Redesigning an antibody Fv against a PemK family protein

The target, a PemK family protein from Halococcus: MTERPFKRGAVVWGLDPFKSAEAAEPERPFLVLSNETHPFADRQFAGVALSTTRRDDALALDPDDWAAGGLPRRSYAYPWLLVTRDHADVASVYGRLHPAVVDTVLDRLVGYLSASDADDG

The starting antibody Fv: VH: EVQLLESGGRLVQPGGSLTLSCAASGFTFSDYSMSWLRQAPGKGLEWVSGIFPYGSTTYYAASVKGRFTISRDNSKNTLYLQMNSLTADDTAVYYCAKDLSPDTPLFYFAYWGQGTLVTVSS VL: DIQMTQSPSTLSASVGDRVNITCRASQSVYKALAWYQQKPGKAPKFLMYKGSTLHTGVPSRFSGSGSGTEFTLTISSLQPDDFATYYCQHDGVNTATFGQGTKVEIK

This is the structural model for those sequences.
Amino acid sequence: MTERPFKRGAVVWGLDPFKSAEAAEPERPFLVLSNETHPFADRQFAGVALSTTRRDDALALDPDDWAAGGLPRRSYAYPWLLVTRDHADVASVYGRLHPAVVDTVLDRLVGYLSASDADDG
Amino acid sequence: EVQLLESGGRLVQPGGSLTLSCAASGFTFSDYSMSWLRQAPGKGLEWVSGIFPYGSTTYYAASVKGRFTISRDNSKNTLYLQMNSLTADDTAVYYCAKDLSPDTPLFYFAYWGQGTLVTVSS
Amino acid sequence: DIQMTQSPSTLSASVGDRVNITCRASQSVYKALAWYQQKPGKAPKFLMYKGSTLHTGVPSRFSGSGSGTEFTLTISSLQPDDFATYYCQHDGVNTATFGQGTKVEIK
Repeated sequence: MTERPFKRGAVVWGLDPFKSAEAAEPERPFLVLSNETHPFADRQFAGVALSTTRRDDALALDPDDWAAGGLPRRSYAYPWLLVTRDHADVASVYGRLHPAVVDTVLDRLVGYLSASDADDG
Repeated sequence: EVQLLESGGRLVQPGGSLTLSCAASGFTFSDYSMSWLRQAPGKGLEWVSGIFPYGSTTYYAASVKGRFTISRDNSKNTLYLQMNSLTADDTAVYYCAKDLSPDTPLFYFAYWGQGTLVTVSS
Repeated sequence: DIQMTQSPSTLSASVGDRVNITCRASQSVYKALAWYQQKPGKAPKFLMYKGSTLHTGVPSRFSGSGSGTEFTLTISSLQPDDFATYYCQHDGVNTATFGQGTKVEIK
């Protein structure tokens, strides 16, 4: 859990490539979704960002959703905020979500990326 | 002004138990992560335990896991450390520390109390 | 977990000297590193975080640099108040750890 490479279900704190270098906190939490079959699994992971800001379609993470650890404030997974990050950009690890929670986040992400009726029509 | 005041340190025998308290003021206690740290005489600093404000999530150094329990009472602005099965290796000054910011989940020990001495000796 | 190793363990210096203290992490911590100053009989004083961001009230002669596995605390011109022991600290939530300390003594 605390060692690279970080595995599916880990929640990590690392550099956010979308925040300015002048941000008070340029890091943010990410949920690791990728597994060992990722072609660059030893260097990179794919995942989604987390936030303390509630938004529609975000998945709230309650204490029972964690297999280990937690975050210091109530947090939300943003299934639409897909990222790829280098393991070396991770400053810390907070724990791991239960596999069922990870699957729920992944299902929502896949739903946003899959073909829709509008695309077929 | 941030103030942290530890209490409860005393001489105890090996195998004994002790509860430390830390009274906090000058900030919204319930918003911040808090930690206990210690320093054995003539030795370096060691983080002992931490607690998040949300979910009461707790963390422990390997040397104390299973023996020590951190807790907080937000209505009393007080942090606690229950110490059981004490050994001579637990002899130290114990410090209460407040994290730097409610918005970062990293433990940066920005403010420290004066410490309270725990001595474990026959 | 992650080990923090400081060098040197002890450093002798004179007022006005430039002092460098090194902290090495056993694996990358990116910039999640803080520095503390401690005088005998006193609680540690928080100096800086994120490798280089000074805490309020810390004199500008203190600076920090580095990322990844190697970090340096620099005192550009040592003052009498700076003779103390310095600690680096990595914050991993499950692995908050300190270096062993560097004592800065008068030459």

The site on the target combines strand residues W13, E27 and A91 to Y94 with a loop running from G69 to R74. At the start, CDR-H2 of VH lies along that loop, CDR-H3 rests on target W13, P72 and Y94, and VL reaches target R4, L15 and A88 to A91. Residues are numbered sequentially along each chain. All structures and binding outcomes here come from computation, not measurement.

The first mutant combines VH F52Y, T57R and P102E, and the modelled interface deteriorates sharply. VH F52 originally packs against target G70, L71 and P72, VH T57 against G69, and VH P102 grazes R73. The mutant has no reliable pose, so the loss cannot be traced to one change.

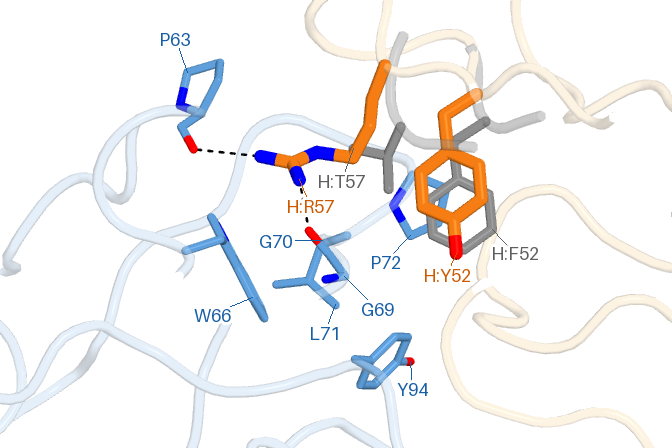
VH F52Y and T57R near target G69 to P72, with old side chains in gray, new ones in orange and target residues in blue. Only one of the repeated predictions is pictured each time, with dashes for its possible hydrogen bonds; the text counts only contacts that most of the models share.

VL D91L, G92P and N94D together are predicted to strengthen binding. Before and after, these CDR-L3 positions only brush the target: 91 and 92 stay near target S92, while 94 trades target V93 for M1 and T2. Such faint contacts do not explain the gain. This becomes the best design so far.

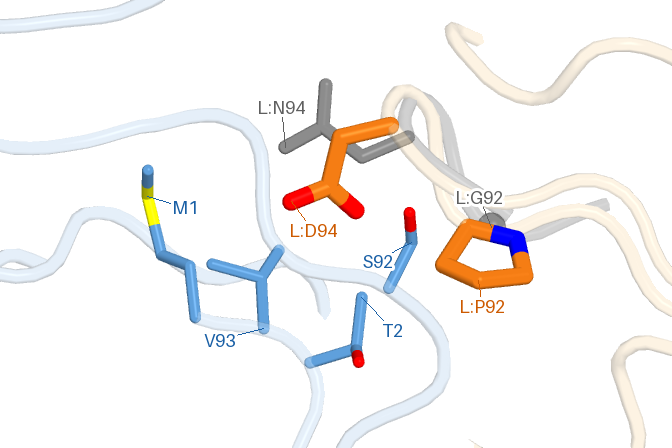
VL N94D and G92P with target M1, T2, S92 and V93.

With VH Y54F, Y59L and P105R, the design is inferior by the score. VH F54 still packs on target R73 and R74, and VH R105 keeps the proline's packing while adding a backbone hydrogen bond to target Y94. Leucine at VH 59, however, lacks the hydroxyl that bonded to the backbone of target G70 and Y94, and VH T57 loses target G69. This loosening may outweigh the gains, and the changes are dropped.

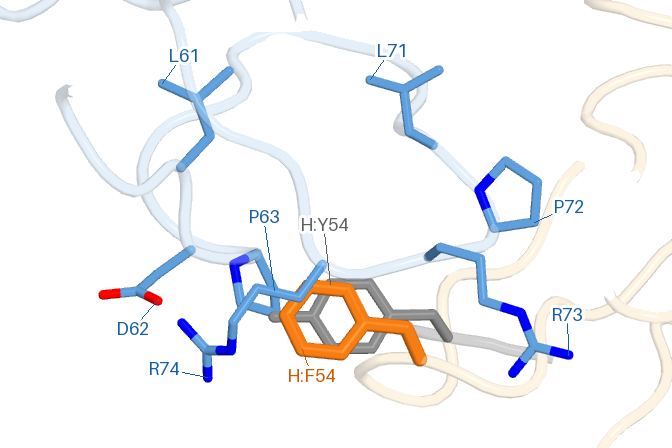
VH Y54F with target P63, P72, R73 and R74.

Changing CDR-H3 by VH D103Q, T104S and P105D improves the modelled interface. The salt bridge to target R73 moves from VH 103 to the new D105, and the backbone of VH 102 to 104 now hydrogen-bonds to that arginine. VH D105 gives up the proline's packing on target P72 and Y94, but hydrogen-bonds to W13 and, through its backbone, to Y94. VL Y30 also gains contacts with target W13 and E27. A carboxylate placed between an arginine and an indole NH plausibly organizes the loop, though no change is tested alone. All three join the best design so far.

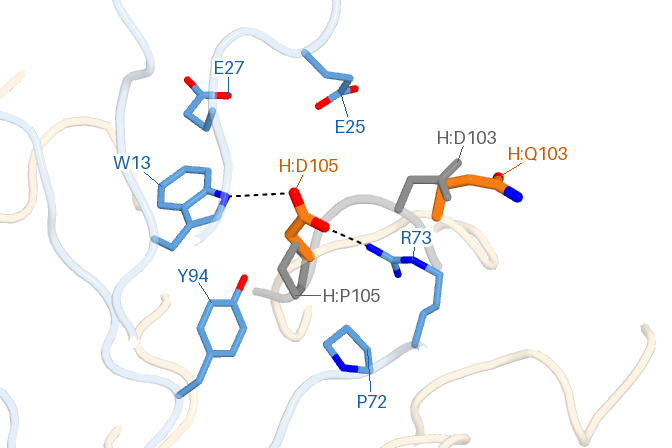
VH P105D and D103Q with target W13, R73 and Y94.

VH F52L, Y59L and P102L are predicted to weaken binding greatly, and no dependable pose emerges. The mutant removes aromatic rings that lay against target G69 to P72 and Y94, along with a proline whose backbone bonded to target R73. Any of these losses could matter.

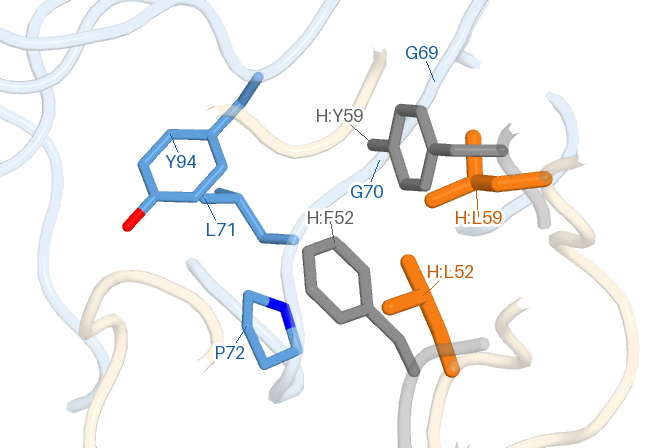
VH F52L and Y59L beside target G69 to P72 and Y94.

The combination of VH S104R, VH L106E and VL A32V is far inferior by the score. Previously VH S104 bonded to target R73, while VH L106 and VL A32 packed on target W13. Charge repulsion near R73 or crowding at W13 is conceivable, but the mutant's placement is too uncertain to tell.

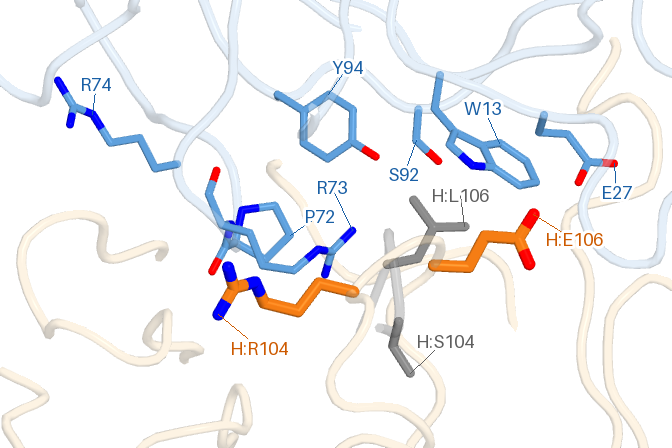
VH S104R and L106E, overlaid on the earlier design's pose, with target W13, E27 and R73.

VH L106R alone makes the modelled interface deteriorate severely. The arginine still packs on target W13 and even forms a salt bridge with target E27. Yet VH P102 and S104 lose their bonds to target R73, and VH D105 its bond to W13. The new ion pair apparently comes at the expense of the surrounding network. The uncharged leucine stays.

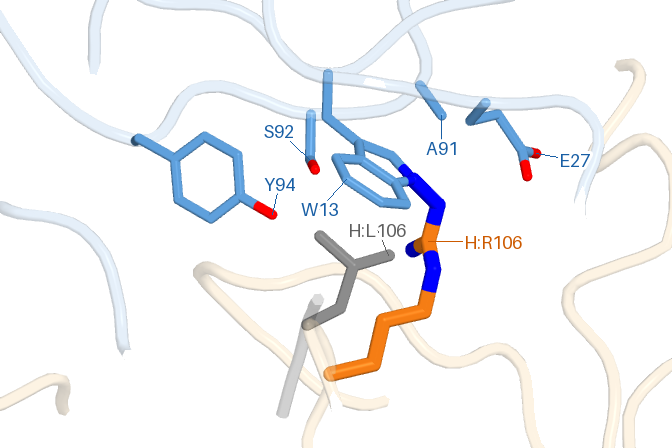
VH L106R with target W13 and E27.

For VH F52Y, VH P102Y and VL P92V, predicted binding is much weaker. The original residues packed on the target loop, bonded to target R73 and skimmed target S92, respectively. No trustworthy pose shows what their replacements do. F52Y has now appeared in two poor mutants, but always alongside a change at VH 102.

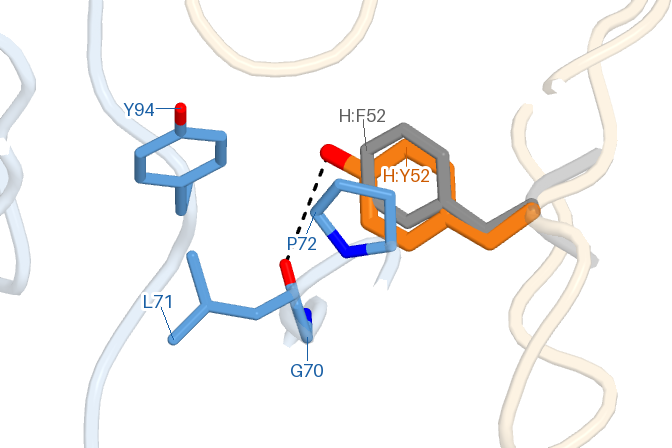
VH F52Y with target G70, L71, P72 and Y94.

Under VH P102D, VH D105P and VL V93E, the modelled interface deteriorates markedly. Proline at VH 105 recovers its old packing but can form neither the salt bridge to target R73 nor the hydrogen bond to W13. VH D102 only grazes R73, so an acid nearby seems no substitute. VL E93 loses the valine's packing on target Y94, and VH S104 and VL Y30 also lose contacts.

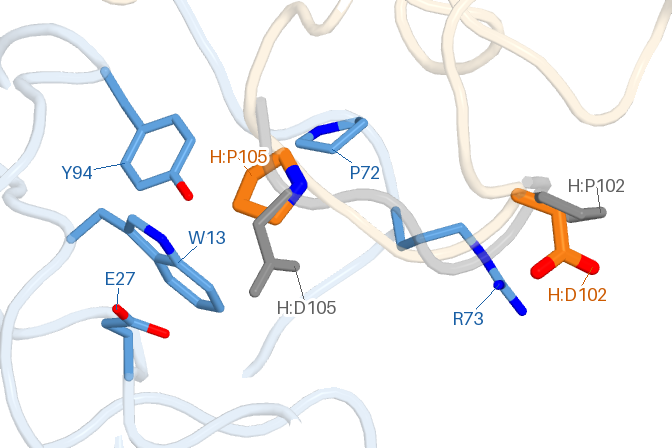
VH D105P and P102D with target W13, P72, R73 and Y94.

VH Y108N with VL P92Q and D94N is greatly inferior by the score. VH 108 loses a light touch on target W13, VL Q92 remains marginal, and VL N94 gains a hydrogen bond to target S92. The pose shifts, however, and CDR-H3 loses hydrogen bonds to target R73 and W13. Residues with little direct contact may still help position the loops.

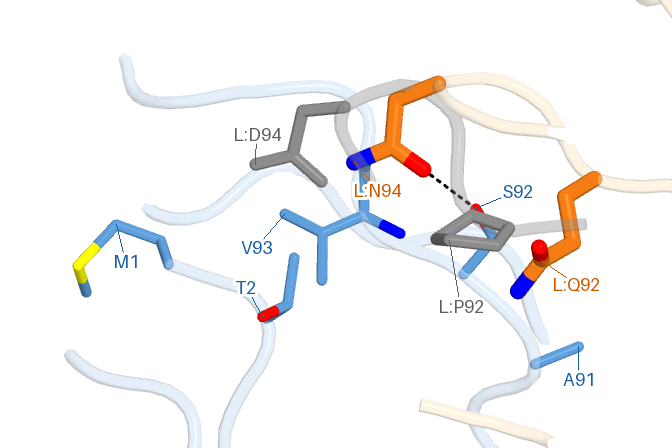
VL D94N and P92Q with target M1, T2, A91, S92 and V93.

VH P53G, VH P102R and VL S28N are predicted to weaken binding substantially. VH P53 had packed on target P72, VH P102 had bonded to R73, and VL S28 to the backbone of A88. Removing both prolines may loosen their loops, though without a credible pose this remains conjecture.

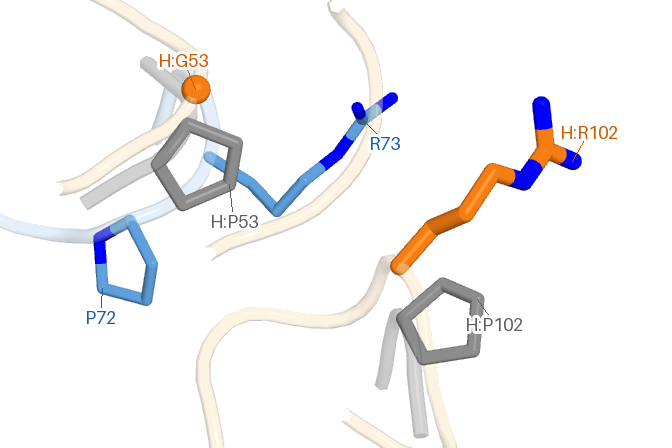
VH P102R and P53G with target P72 and R73.

The single reversion VL P92G improves the modelled interface. Glycine, like proline, scarcely meets target S92, but its neighbors engage: VL H90 hydrogen-bonds to the backbone of target A91, the VL V93 backbone bonds to target S92, and VL D94 packs on target M1. VL A32 loses its packing on target W13. Glycine's backbone freedom probably lets CDR-L3 settle against the strand. This is now the best design so far.

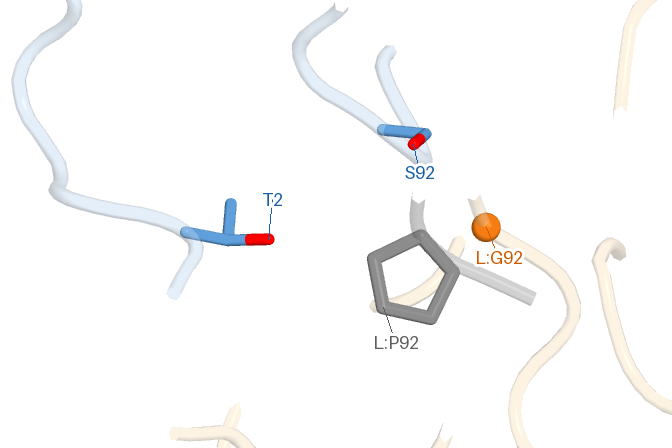
VL P92G with target T2 and S92.

With VH F52W, VH Y54M and VL V29G, the design is far inferior by the score and cannot be placed reliably. The replaced VH rings had covered target G70 to R74, whereas VL V29 only brushed target A91. A poorer fit to the target loop is possible but unproven.

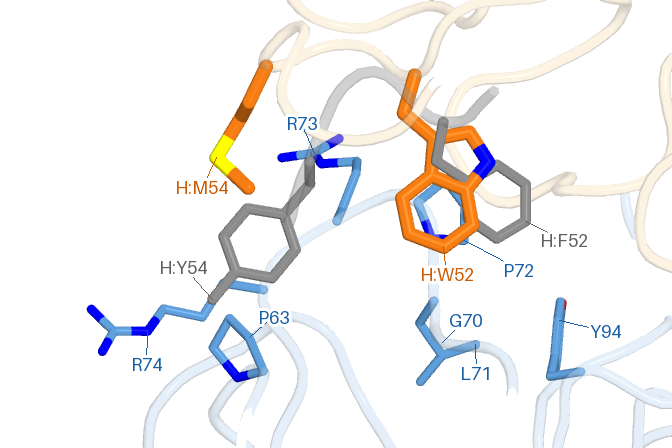
VH F52W and Y54M with target G70 to R74 and Y94.

VH F52S, VH T57S and VL V93P are predicted to weaken binding drastically, again leaving the pose unresolved. The serines offer less surface to pack on target G69 to P72. VL V93 had packed on target Y94 and bonded through its backbone to S92, and proline has no backbone NH to donate.

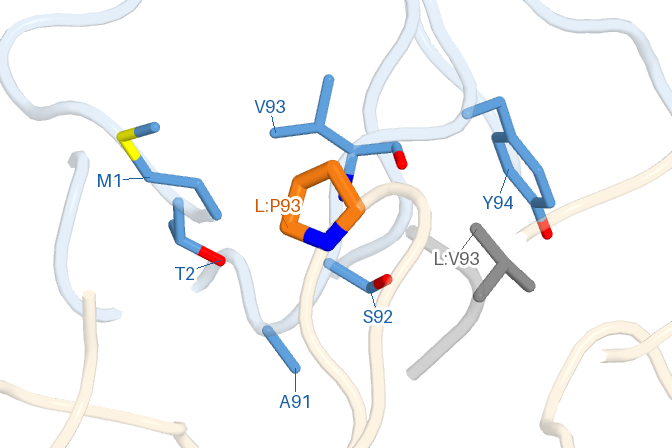
VL V93P, overlaid on the earlier design's pose, with target S92, V93 and Y94.

The best design overall carries VH D103Q, T104S and P105D with VL D91L and N94D. It is far superior to the start by the score, and its interface is predicted with confidence.

Its sequence: VH: EVQLLESGGRLVQPGGSLTLSCAASGFTFSDYSMSWLRQAPGKGLEWVSGIFPYGSTTYYAASVKGRFTISRDNSKNTLYLQMNSLTADDTAVYYCAKDLSPQSDLFYFAYWGQGTLVTVSS VL: DIQMTQSPSTLSASVGDRVNITCRASQSVYKALAWYQQKPGKAPKFLMYKGSTLHTGVPSRFSGSGSGTEFTLTISSLQPDDFATYYCQHLGVDTATFGQGTKVEIK

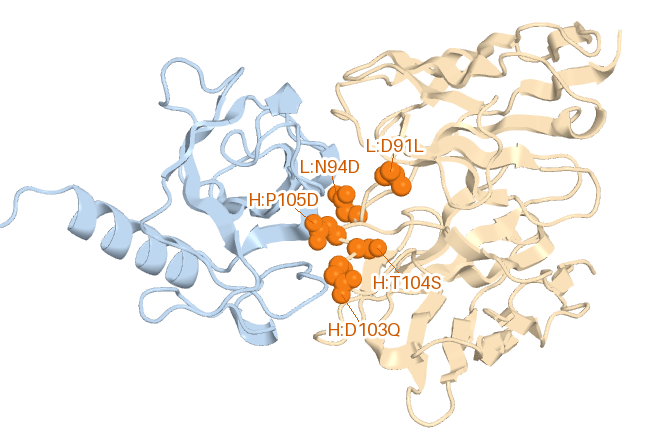
The final complex, with the target in pale blue, the binder in pale orange and side chains that differ from the start as orange spheres.

Against this target, the predictions favor a CDR-H3 that holds target R73 and W13 together: aspartate at VH 105, the backbone of VH 102 to 104 bonded to the arginine, and leucine at VH 106 against the tryptophan. They favor aromatic VH F52, Y54 and Y59 along target G69 to R74, with the Y59 hydroxyl reaching the target backbone. In VL, the favored arrangement has Y30 on target W13, L15 and E27, flexible glycine rather than proline at 92, and valine at 93 against target Y94. They disfavor arginine at VH 106 and, more generally, new polar contacts that cost the network around R73. Replacing VH F52 or P102 also looks risky, since every such mutant fares much worse in the models, although neither position is changed alone.